Client: The target is an RHS repeat protein from Sphingomonadaceae: MTDYEYASSHGGVTRVRGPAVGGVRPETRYSYGQYYAWTRAGSGSSFVRAATPVWLLSSERTCISSAMTSSGCAGGAADQVVTNYQYEAGNASRGSNLLLLGTAVTARNASGQTETLRTCYAYDDQGRRISETSPRANLSSCPS

The starting nanobody, numbered sequentially like the target, is: EVQLVESGGGLVQAGGSLRLSCVASGINLSDRRVAWYRQPPGNERDWVATIIREFTHYADSVKGRFTVSRDNAKNTLYLQMNSLEPEDTATYYCWDRKLLIWGQGTLVTVSS

Here is the predicted structure of the unmutated complex.
Amino acid sequence: MTDYEYASSHGGVTRVRGPAVGGVRPETRYSYGQYYAWTRAGSGSSFVRAATPVWLLSSERTCISSAMTSSGCAGGAADQVVTNYQYEAGNASRGSNLLLLGTAVTARNASGQTETLRTCYAYDDQGRRISETSPRANLSSCPS
Amino acid sequence: EVQLVESGGGLVQAGGSLRLSCVASGINLSDRRVAWYRQPPGNERDWVATIIREFTHYADSVKGRFTVSRDNAKNTLYLQMNSLEPEDTATYYCWDRKLLIWGQGTLVTVSS
Repeated sequence: MTDYEYASSHGGVTRVRGPAVGGVRPETRYSYGQYYAWTRAGSGSSFVRAATPVWLLSSERTCISSAMTSSGCAGGAADQVVTNYQYEAGNASRGSNLLLLGTAVTARNASGQTETLRTCYAYDDQGRRISETSPRANLSSCPS
Repeated sequence: EVQLVESGGGLVQAGGSLRLSCVASGINLSDRRVAWYRQPPGNERDWVATIIREFTHYADSVKGRFTVSRDNAKNTLYLQMNSLEPEDTATYYCWDRKLLIWGQGTLVTVSS
């Protein structure tokens, strides 16, 4: 008894509601962004932005224990968890195959403060994931 | 093929302690959102504790008495339960948020 909703514009899932537990359906809401690859221009050292972007998951929102409502978690901001996704950025001097560089989870910590814990990924020359870092609360982004 | 297996339940007197384990196979618990729930006899399943990366969250009824933790090397989620009360009597389940899967549960009975 899991329900799914999808964006009409790009077909990605936007909402998943699992079976109720104690009267509360665990729910995830997904947001997407448009991202551009950057590929090598001929045999030179420059890169060109792709003409057409790719829709990629940019964030997820969930509640820890309360129901998701139209105005947020019924348990308030302290019950909210947001996960943000970071992809390779490109420019004329740097390519991008839109590899996932990391994820950042933002939630209230034990002191009641909003904190972000980030996991970062490294890749080999063939795009295979070869390592991931432990979460680091102080990083503002994952290195390329 | 993905499994969560709880253990460590049993009979304990009020004021006592128990540690529950949830061993995962088929998934890596590192960086996953996993939780403990409990179902008292004849009642609905209630949220107990959640771990997300290094974040931990607890239901008010267990805060200060229970501690959730994770050993990534053993792919195991733990629930340390101290100062147990008869109202803590329940079957305890671990739950993976992403796959929406449950373990089989482990029974904890707290006698007065």

Consultant: Every structure and effect I describe comes from a computed model of the interface, not from measurement.

Client: With Arg53His in the binder's CDR2, would you predict a stronger or weaker binder?

Consultant: Stronger, so it is carried forward. Arg53 hydrogen-bonds to target Thr103, Thr119 and the Leu117 backbone, and lies against Val105, Leu117 and Pro135. His53 keeps only the packing with Val105 and Pro135. Lost contacts cannot explain a gain, but a compact ring may suit this nonpolar patch better than a long, charged chain.

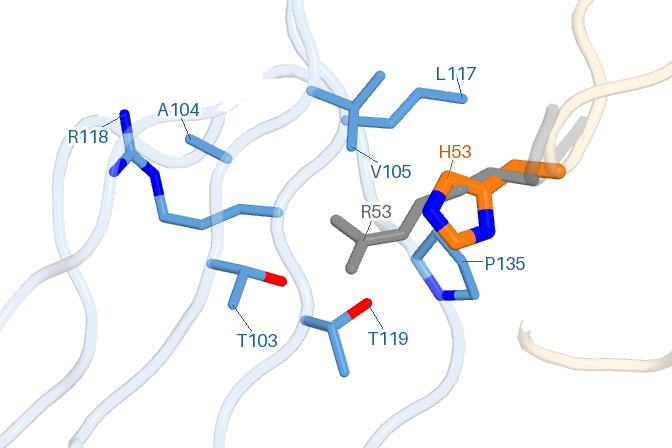
Arg53His near target Thr103, Val105, Leu117 and Pro135, with the old side chain gray, the new one orange and target residues blue. Dashes in these pictures mark polar contacts in a single prediction; the description keeps to bonds found in a majority of the models.

Client: Does Arg97Asn, in CDR3, make the modelled binder stick better?

Consultant: No, predicted binding is far worse, and Arg97 stays. Asparagine retains the hydrogen bond to target Thr28 but loses the one to the Glu27 backbone, along with the packing against Thr62. It is probably too short, and new contacts from binder Arg33 and Ile52 do not compensate.

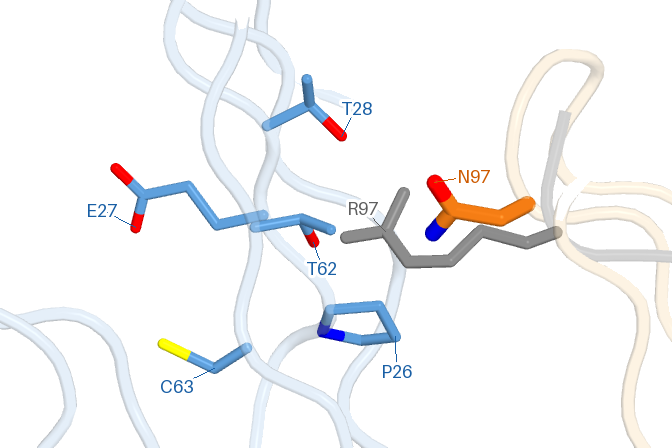
Arg97Asn beside target Glu27, Thr28 and Thr62.

Client: Tell me what His57Ile, in CDR2, does to predicted affinity.

Consultant: It lowers it, so the replacement is dropped. His57 rests against target Ile64 and Arg108 and hydrogen-bonds to the Arg108 backbone. Isoleucine touches only Ile64, and binder Thr50 loses its own contact with that residue. A branched chain may cover this surface less well than a flat ring.

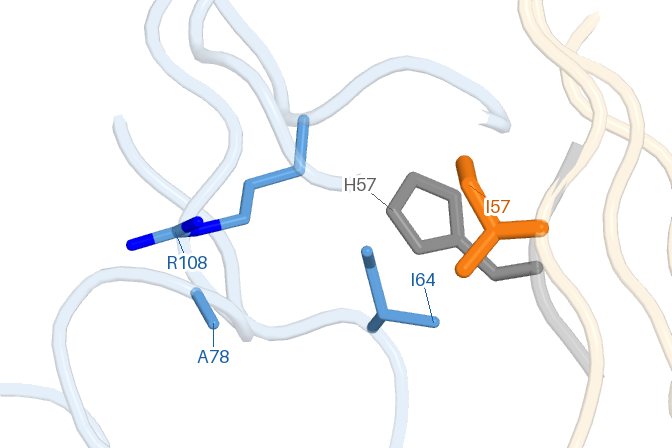
His57Ile with target Ile64 and Arg108.

Client: Does Phe55Tyr, also in CDR2, favour or disfavour binding in the model?

Consultant: It strongly disfavours predicted binding, so Phe55 stays. Phenylalanine nestles among target Val105, Ala107, Arg108, Asn109, Glu115 and Leu117. With tyrosine, the binder cannot be placed reliably, so its contacts are unknown. The added hydroxyl may lack room or a hydrogen-bonding partner.

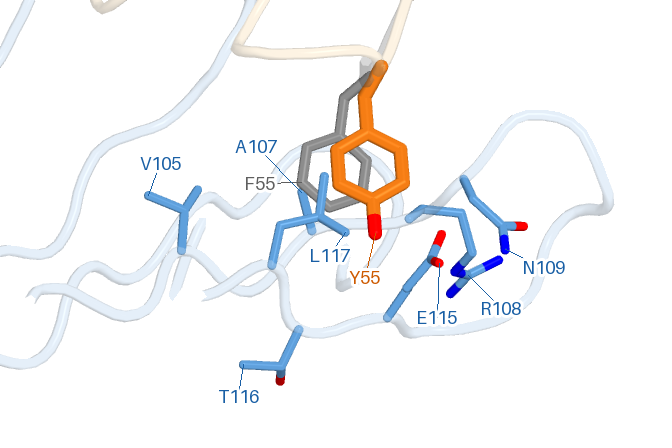
Phe55Tyr laid onto the earlier design's pose, among target Val105, Ala107, Asn109, Glu115 and Leu117.

Client: Would Phe55Met tend to improve or spoil binding?

Consultant: It is predicted to spoil it and is not kept. Methionine still reaches target Ala107, Glu115 and Leu117, but misses Val105, Arg108 and Asn109. I infer that the site needs the shape of phenylalanine as well as its nonpolar character.

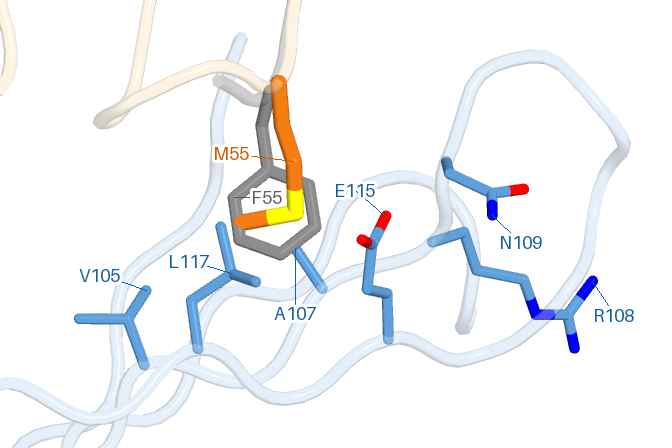
Phe55Met among target Val105, Ala107, Arg108, Asn109, Glu115 and Leu117.

Client: Is His57Phe expected to increase affinity?

Consultant: Yes, an increase is expected, and it joins His53 in the best design so far. Phenylalanine gives up histidine's contacts with target Arg108, including the backbone hydrogen bond, and lies against Ile64. That bond is evidently dispensable. Isoleucine touches Ile64 too, so the advantage presumably comes from a broad, nonpolar aromatic face.

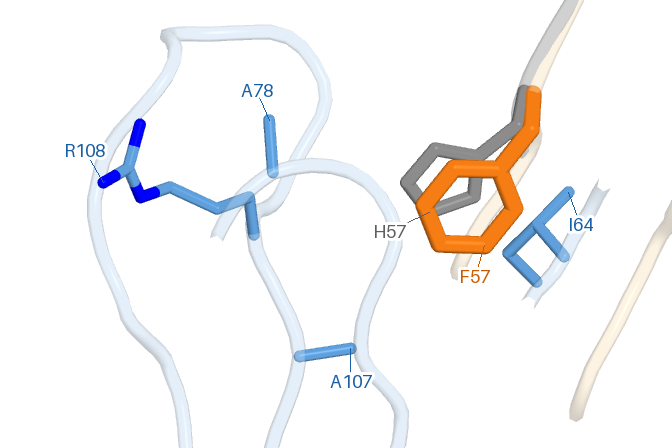
His57Phe near target Ile64 and Arg108.

Client: If Ile52Asn were made in CDR2, would the predicted binding be stronger or weaker?

Consultant: Much weaker, so Ile52 remains. Isoleucine packs against target Val81, whereas asparagine only grazes Val81 and Val105. A polar amide is probably a poor partner for these valines. Binder Phe57 gains contact with target Ala107, but binder Asp31 comes close to target Glu132, where the like charges may repel.

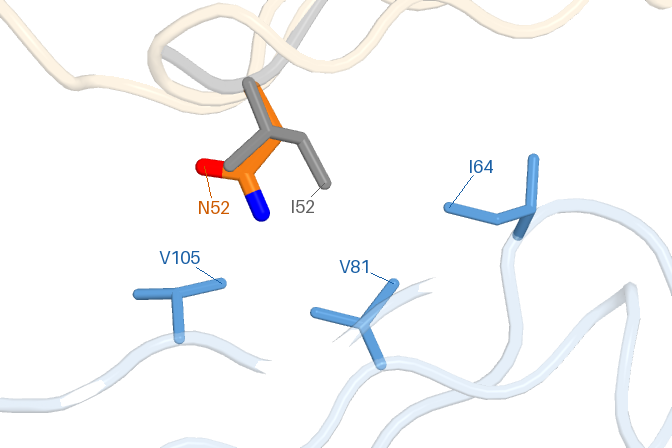
Ile52Asn beside target Val81 and Val105.

Client: Does Arg33Leu, in CDR1, help the binder stick?

Consultant: Yes, it improves predicted binding and enters the best design so far. Arg33 hydrogen-bonds to target Thr62 and packs against it and Val81, while leucine merely brushes Thr62, Ile64 and Val81.

The binder's other contacts rearrange: Ile52 shifts from Val81 to Val105, Phe57 picks up Val81, and Arg97 trades its hydrogen bond with Thr28 for one with Thr62. Removing a bulky, charged chain may let these neighbours settle more comfortably.

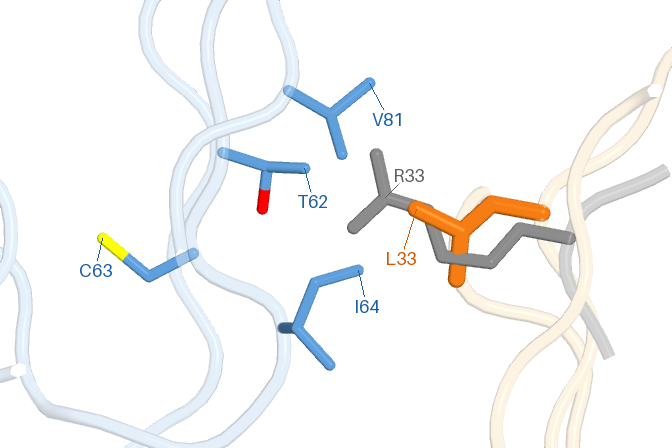
Arg33Leu near target Thr62, Ile64 and Val81.

Client: What does Phe57Trp do to affinity?

Consultant: It leaves predicted affinity about unchanged, so Phe57 stays. Tryptophan keeps the contacts with target Ile64 and Val81, adds Ala107 and hydrogen-bonds to the Ala78 backbone. Binder Leu33 also packs against Ile64. The larger ring fits, but phenylalanine seems to supply what matters already.

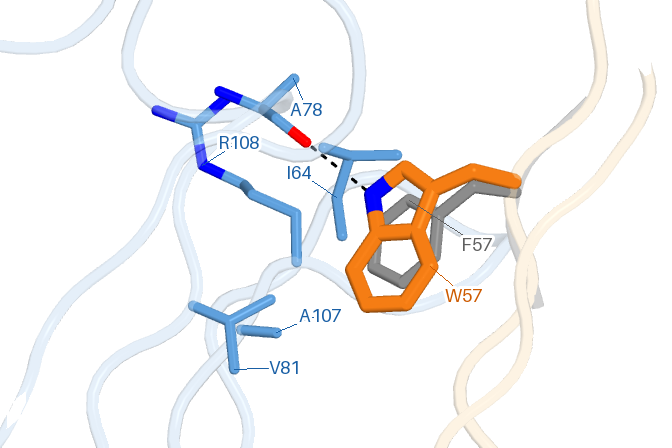
Phe57Trp with target Ile64, Ala78, Val81 and Ala107.

Client: Comment on whether Arg97Tyr favours or disfavours binding.

Consultant: It does neither in the prediction, and Arg97 is retained. Arginine now packs against target Thr62 and hydrogen-bonds to it and the Cys63 backbone. Tyrosine packs against Thr62 and Ile64 and bonds to the Ile64 backbone. Binder Leu33 and Ile52 gain packing, while binder Arg45 loses target Val21. Reaching Thr62 may matter more than carrying a positive charge.

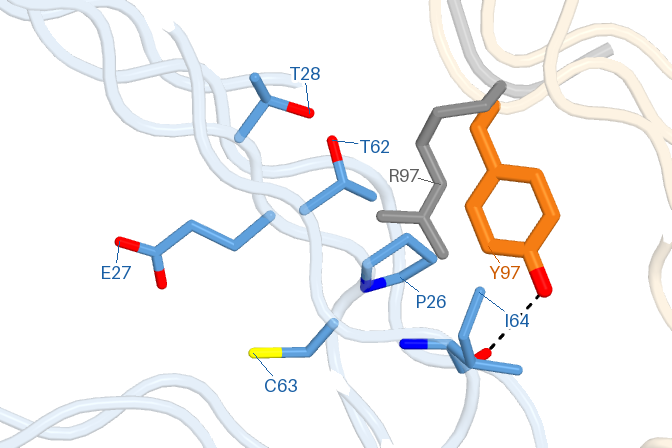
Arg97Tyr beside target Thr62, Cys63 and Ile64.

Client: Does Leu33Tyr tend to improve or spoil binding?

Consultant: The prediction is that it spoils it, so Leu33 stays. Tyrosine replaces leucine's light touch with packing against target Thr62 and Ile64 and a hydrogen bond to the Ile64 backbone. However, binder Ile52 loses target Val105. Like arginine, a large residue here may gain contacts at its neighbours' expense.

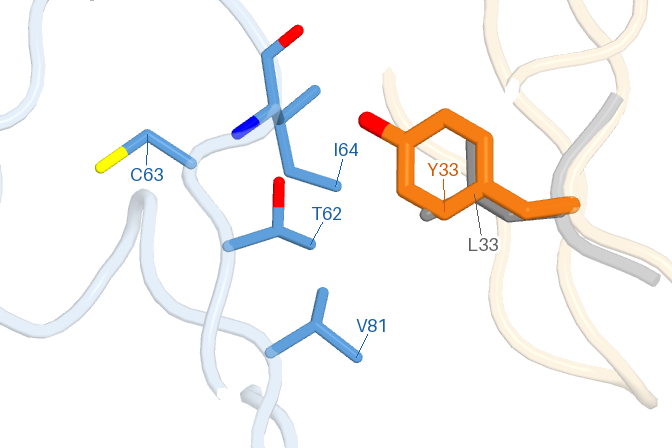
Leu33Tyr near target Thr62, Ile64 and Val81.

Client: Is Glu54Tyr, in CDR2, expected to raise affinity?

Consultant: No, little change is expected, and it is not adopted. Glu54 leans on target Leu117. Tyrosine does too, adding packing and a hydrogen bond with Glu115, while binder His53 gains contact with Leu117. These additions bring no clear benefit, and the contacts do not show why.

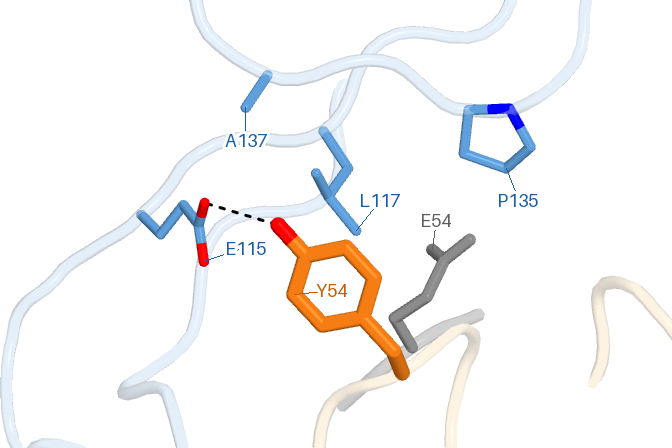
Glu54Tyr with target Glu115 and Leu117.

Client: Would you call the His53Tyr variant a stronger or weaker binder?

Consultant: Neither; predicted binding is comparable, so His53 stays. Tyrosine preserves the packing with target Val105 and Pro135, adds Leu117 and hydrogen-bonds to Thr119. Binder Ile52 also regains target Val81. Either ring seems to suit this patch, and, as with arginine, bonding to Thr119 brings no evident advantage.

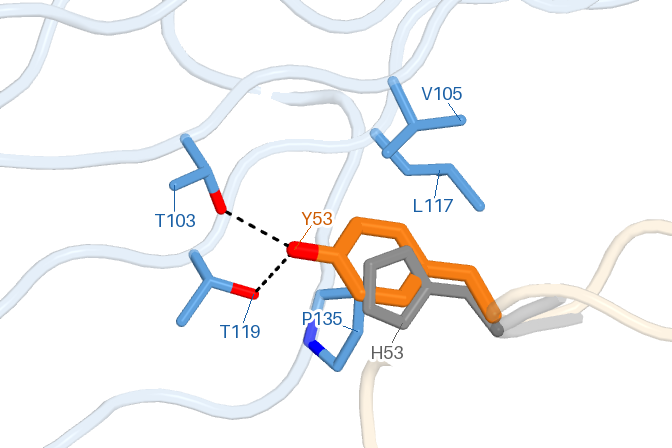
His53Tyr among target Val105, Leu117, Thr119 and Pro135.

Client: Does Arg97Lys make the binder stick better?

Consultant: No, predicted binding stays roughly where it is, and Arg97 remains. Lysine loses the hydrogen bonds to target Thr62 and the Cys63 backbone but still packs against Thr62. Arginine, tyrosine and lysine share that packing, while asparagine, in an earlier design, lacks it. This suggests that reach is the requirement.

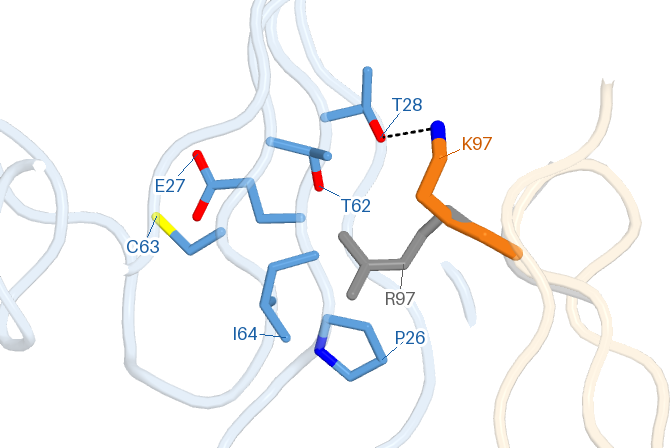
Arg97Lys beside target Thr62 and Cys63.

Client: Tell me what Phe57Ile does to affinity.

Consultant: It lowers predicted affinity and is set aside. Phenylalanine spans target Ile64 and Val81, whereas isoleucine touches only Ile64. Isoleucine thus trails both histidine and phenylalanine, which supports a preference for an aromatic ring.

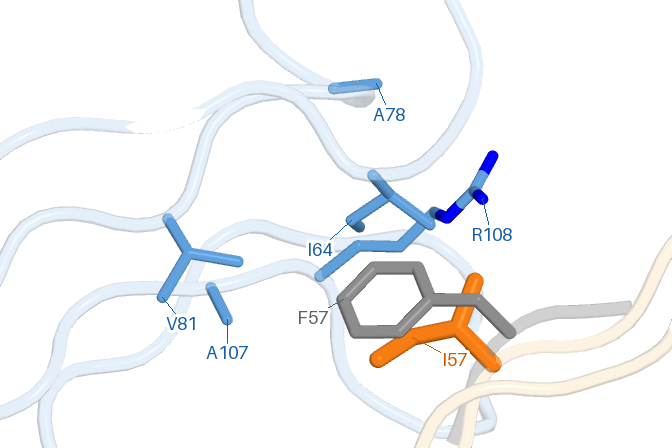
Phe57Ile near target Ile64 and Val81.

Client: Does Glu54Asp favour or disfavour binding?

Consultant: Neither, as predicted binding is about the same, so Glu54 stays. The shorter aspartate scarcely reaches target Leu117, on which glutamate rests. Taken with the tyrosine variant, this suggests the position contributes little.

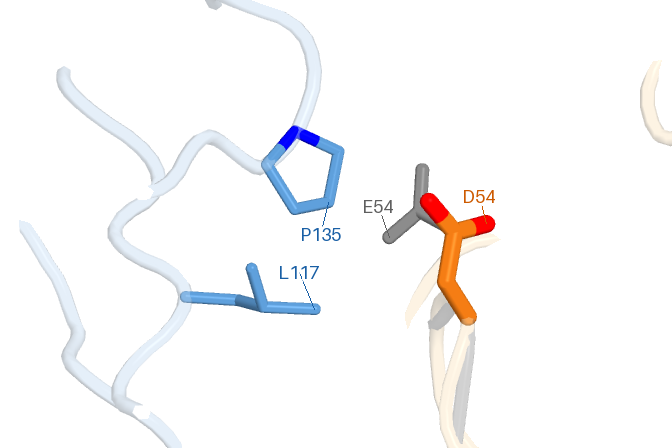
Glu54Asp with target Leu117 and Pro135.

Client: Which design is best overall?

Consultant: Arg33Leu/Arg53His/His57Phe, which has a confidently modelled interface and is predicted to bind far better than the starting design. Its sequence is: EVQLVESGGGLVQAGGSLRLSCVASGINLSDRLVAWYRQPPGNERDWVATIIHEFTFYADSVKGRFTVSRDNAKNTLYLQMNSLEPEDTATYYCWDRKLLIWGQGTLVTVSS

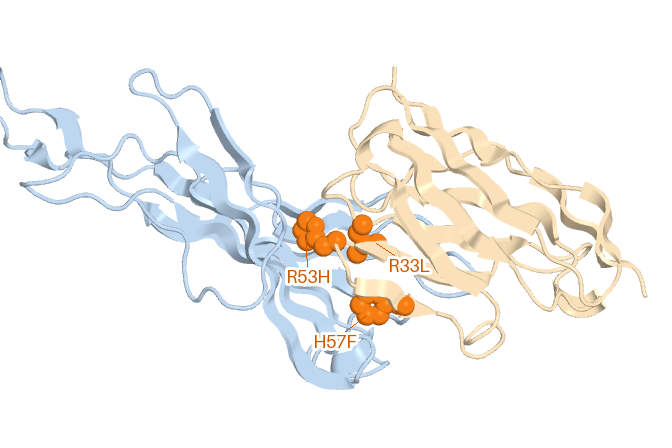
The final complex, with the target pale blue, the binder pale orange and the side chains that differ from the start as orange spheres.

Client: What does this target want from a binder?

Consultant: The predictions favour nonpolar and aromatic packing from CDR2. They want phenylalanine at binder position 55, in the site around target Val105, Ala107 and Leu117, and isoleucine at 52, beside Val81 and Val105. Phenylalanine or tryptophan suits 57, over target Ile64 and Val81, and histidine or tyrosine suits 53, against Val105 and Pro135. Position 54 is tolerant.

Beyond CDR2, they favour the moderately sized leucine at 33 and a side chain at 97 long enough to reach target Thr62. The binder's framework also covers target Val21, Gly22, Ile64 and Ser65, and its Trp95 meets Pro26, but no variant tests those positions.

The predictions argue most strongly against tyrosine at 55 and asparagine at 52 or 97. They also disfavour methionine at 55, isoleucine at 57, arginine at 53, and arginine or tyrosine at 33. Throughout, they appear to reward a good fit more than additional hydrogen bonds.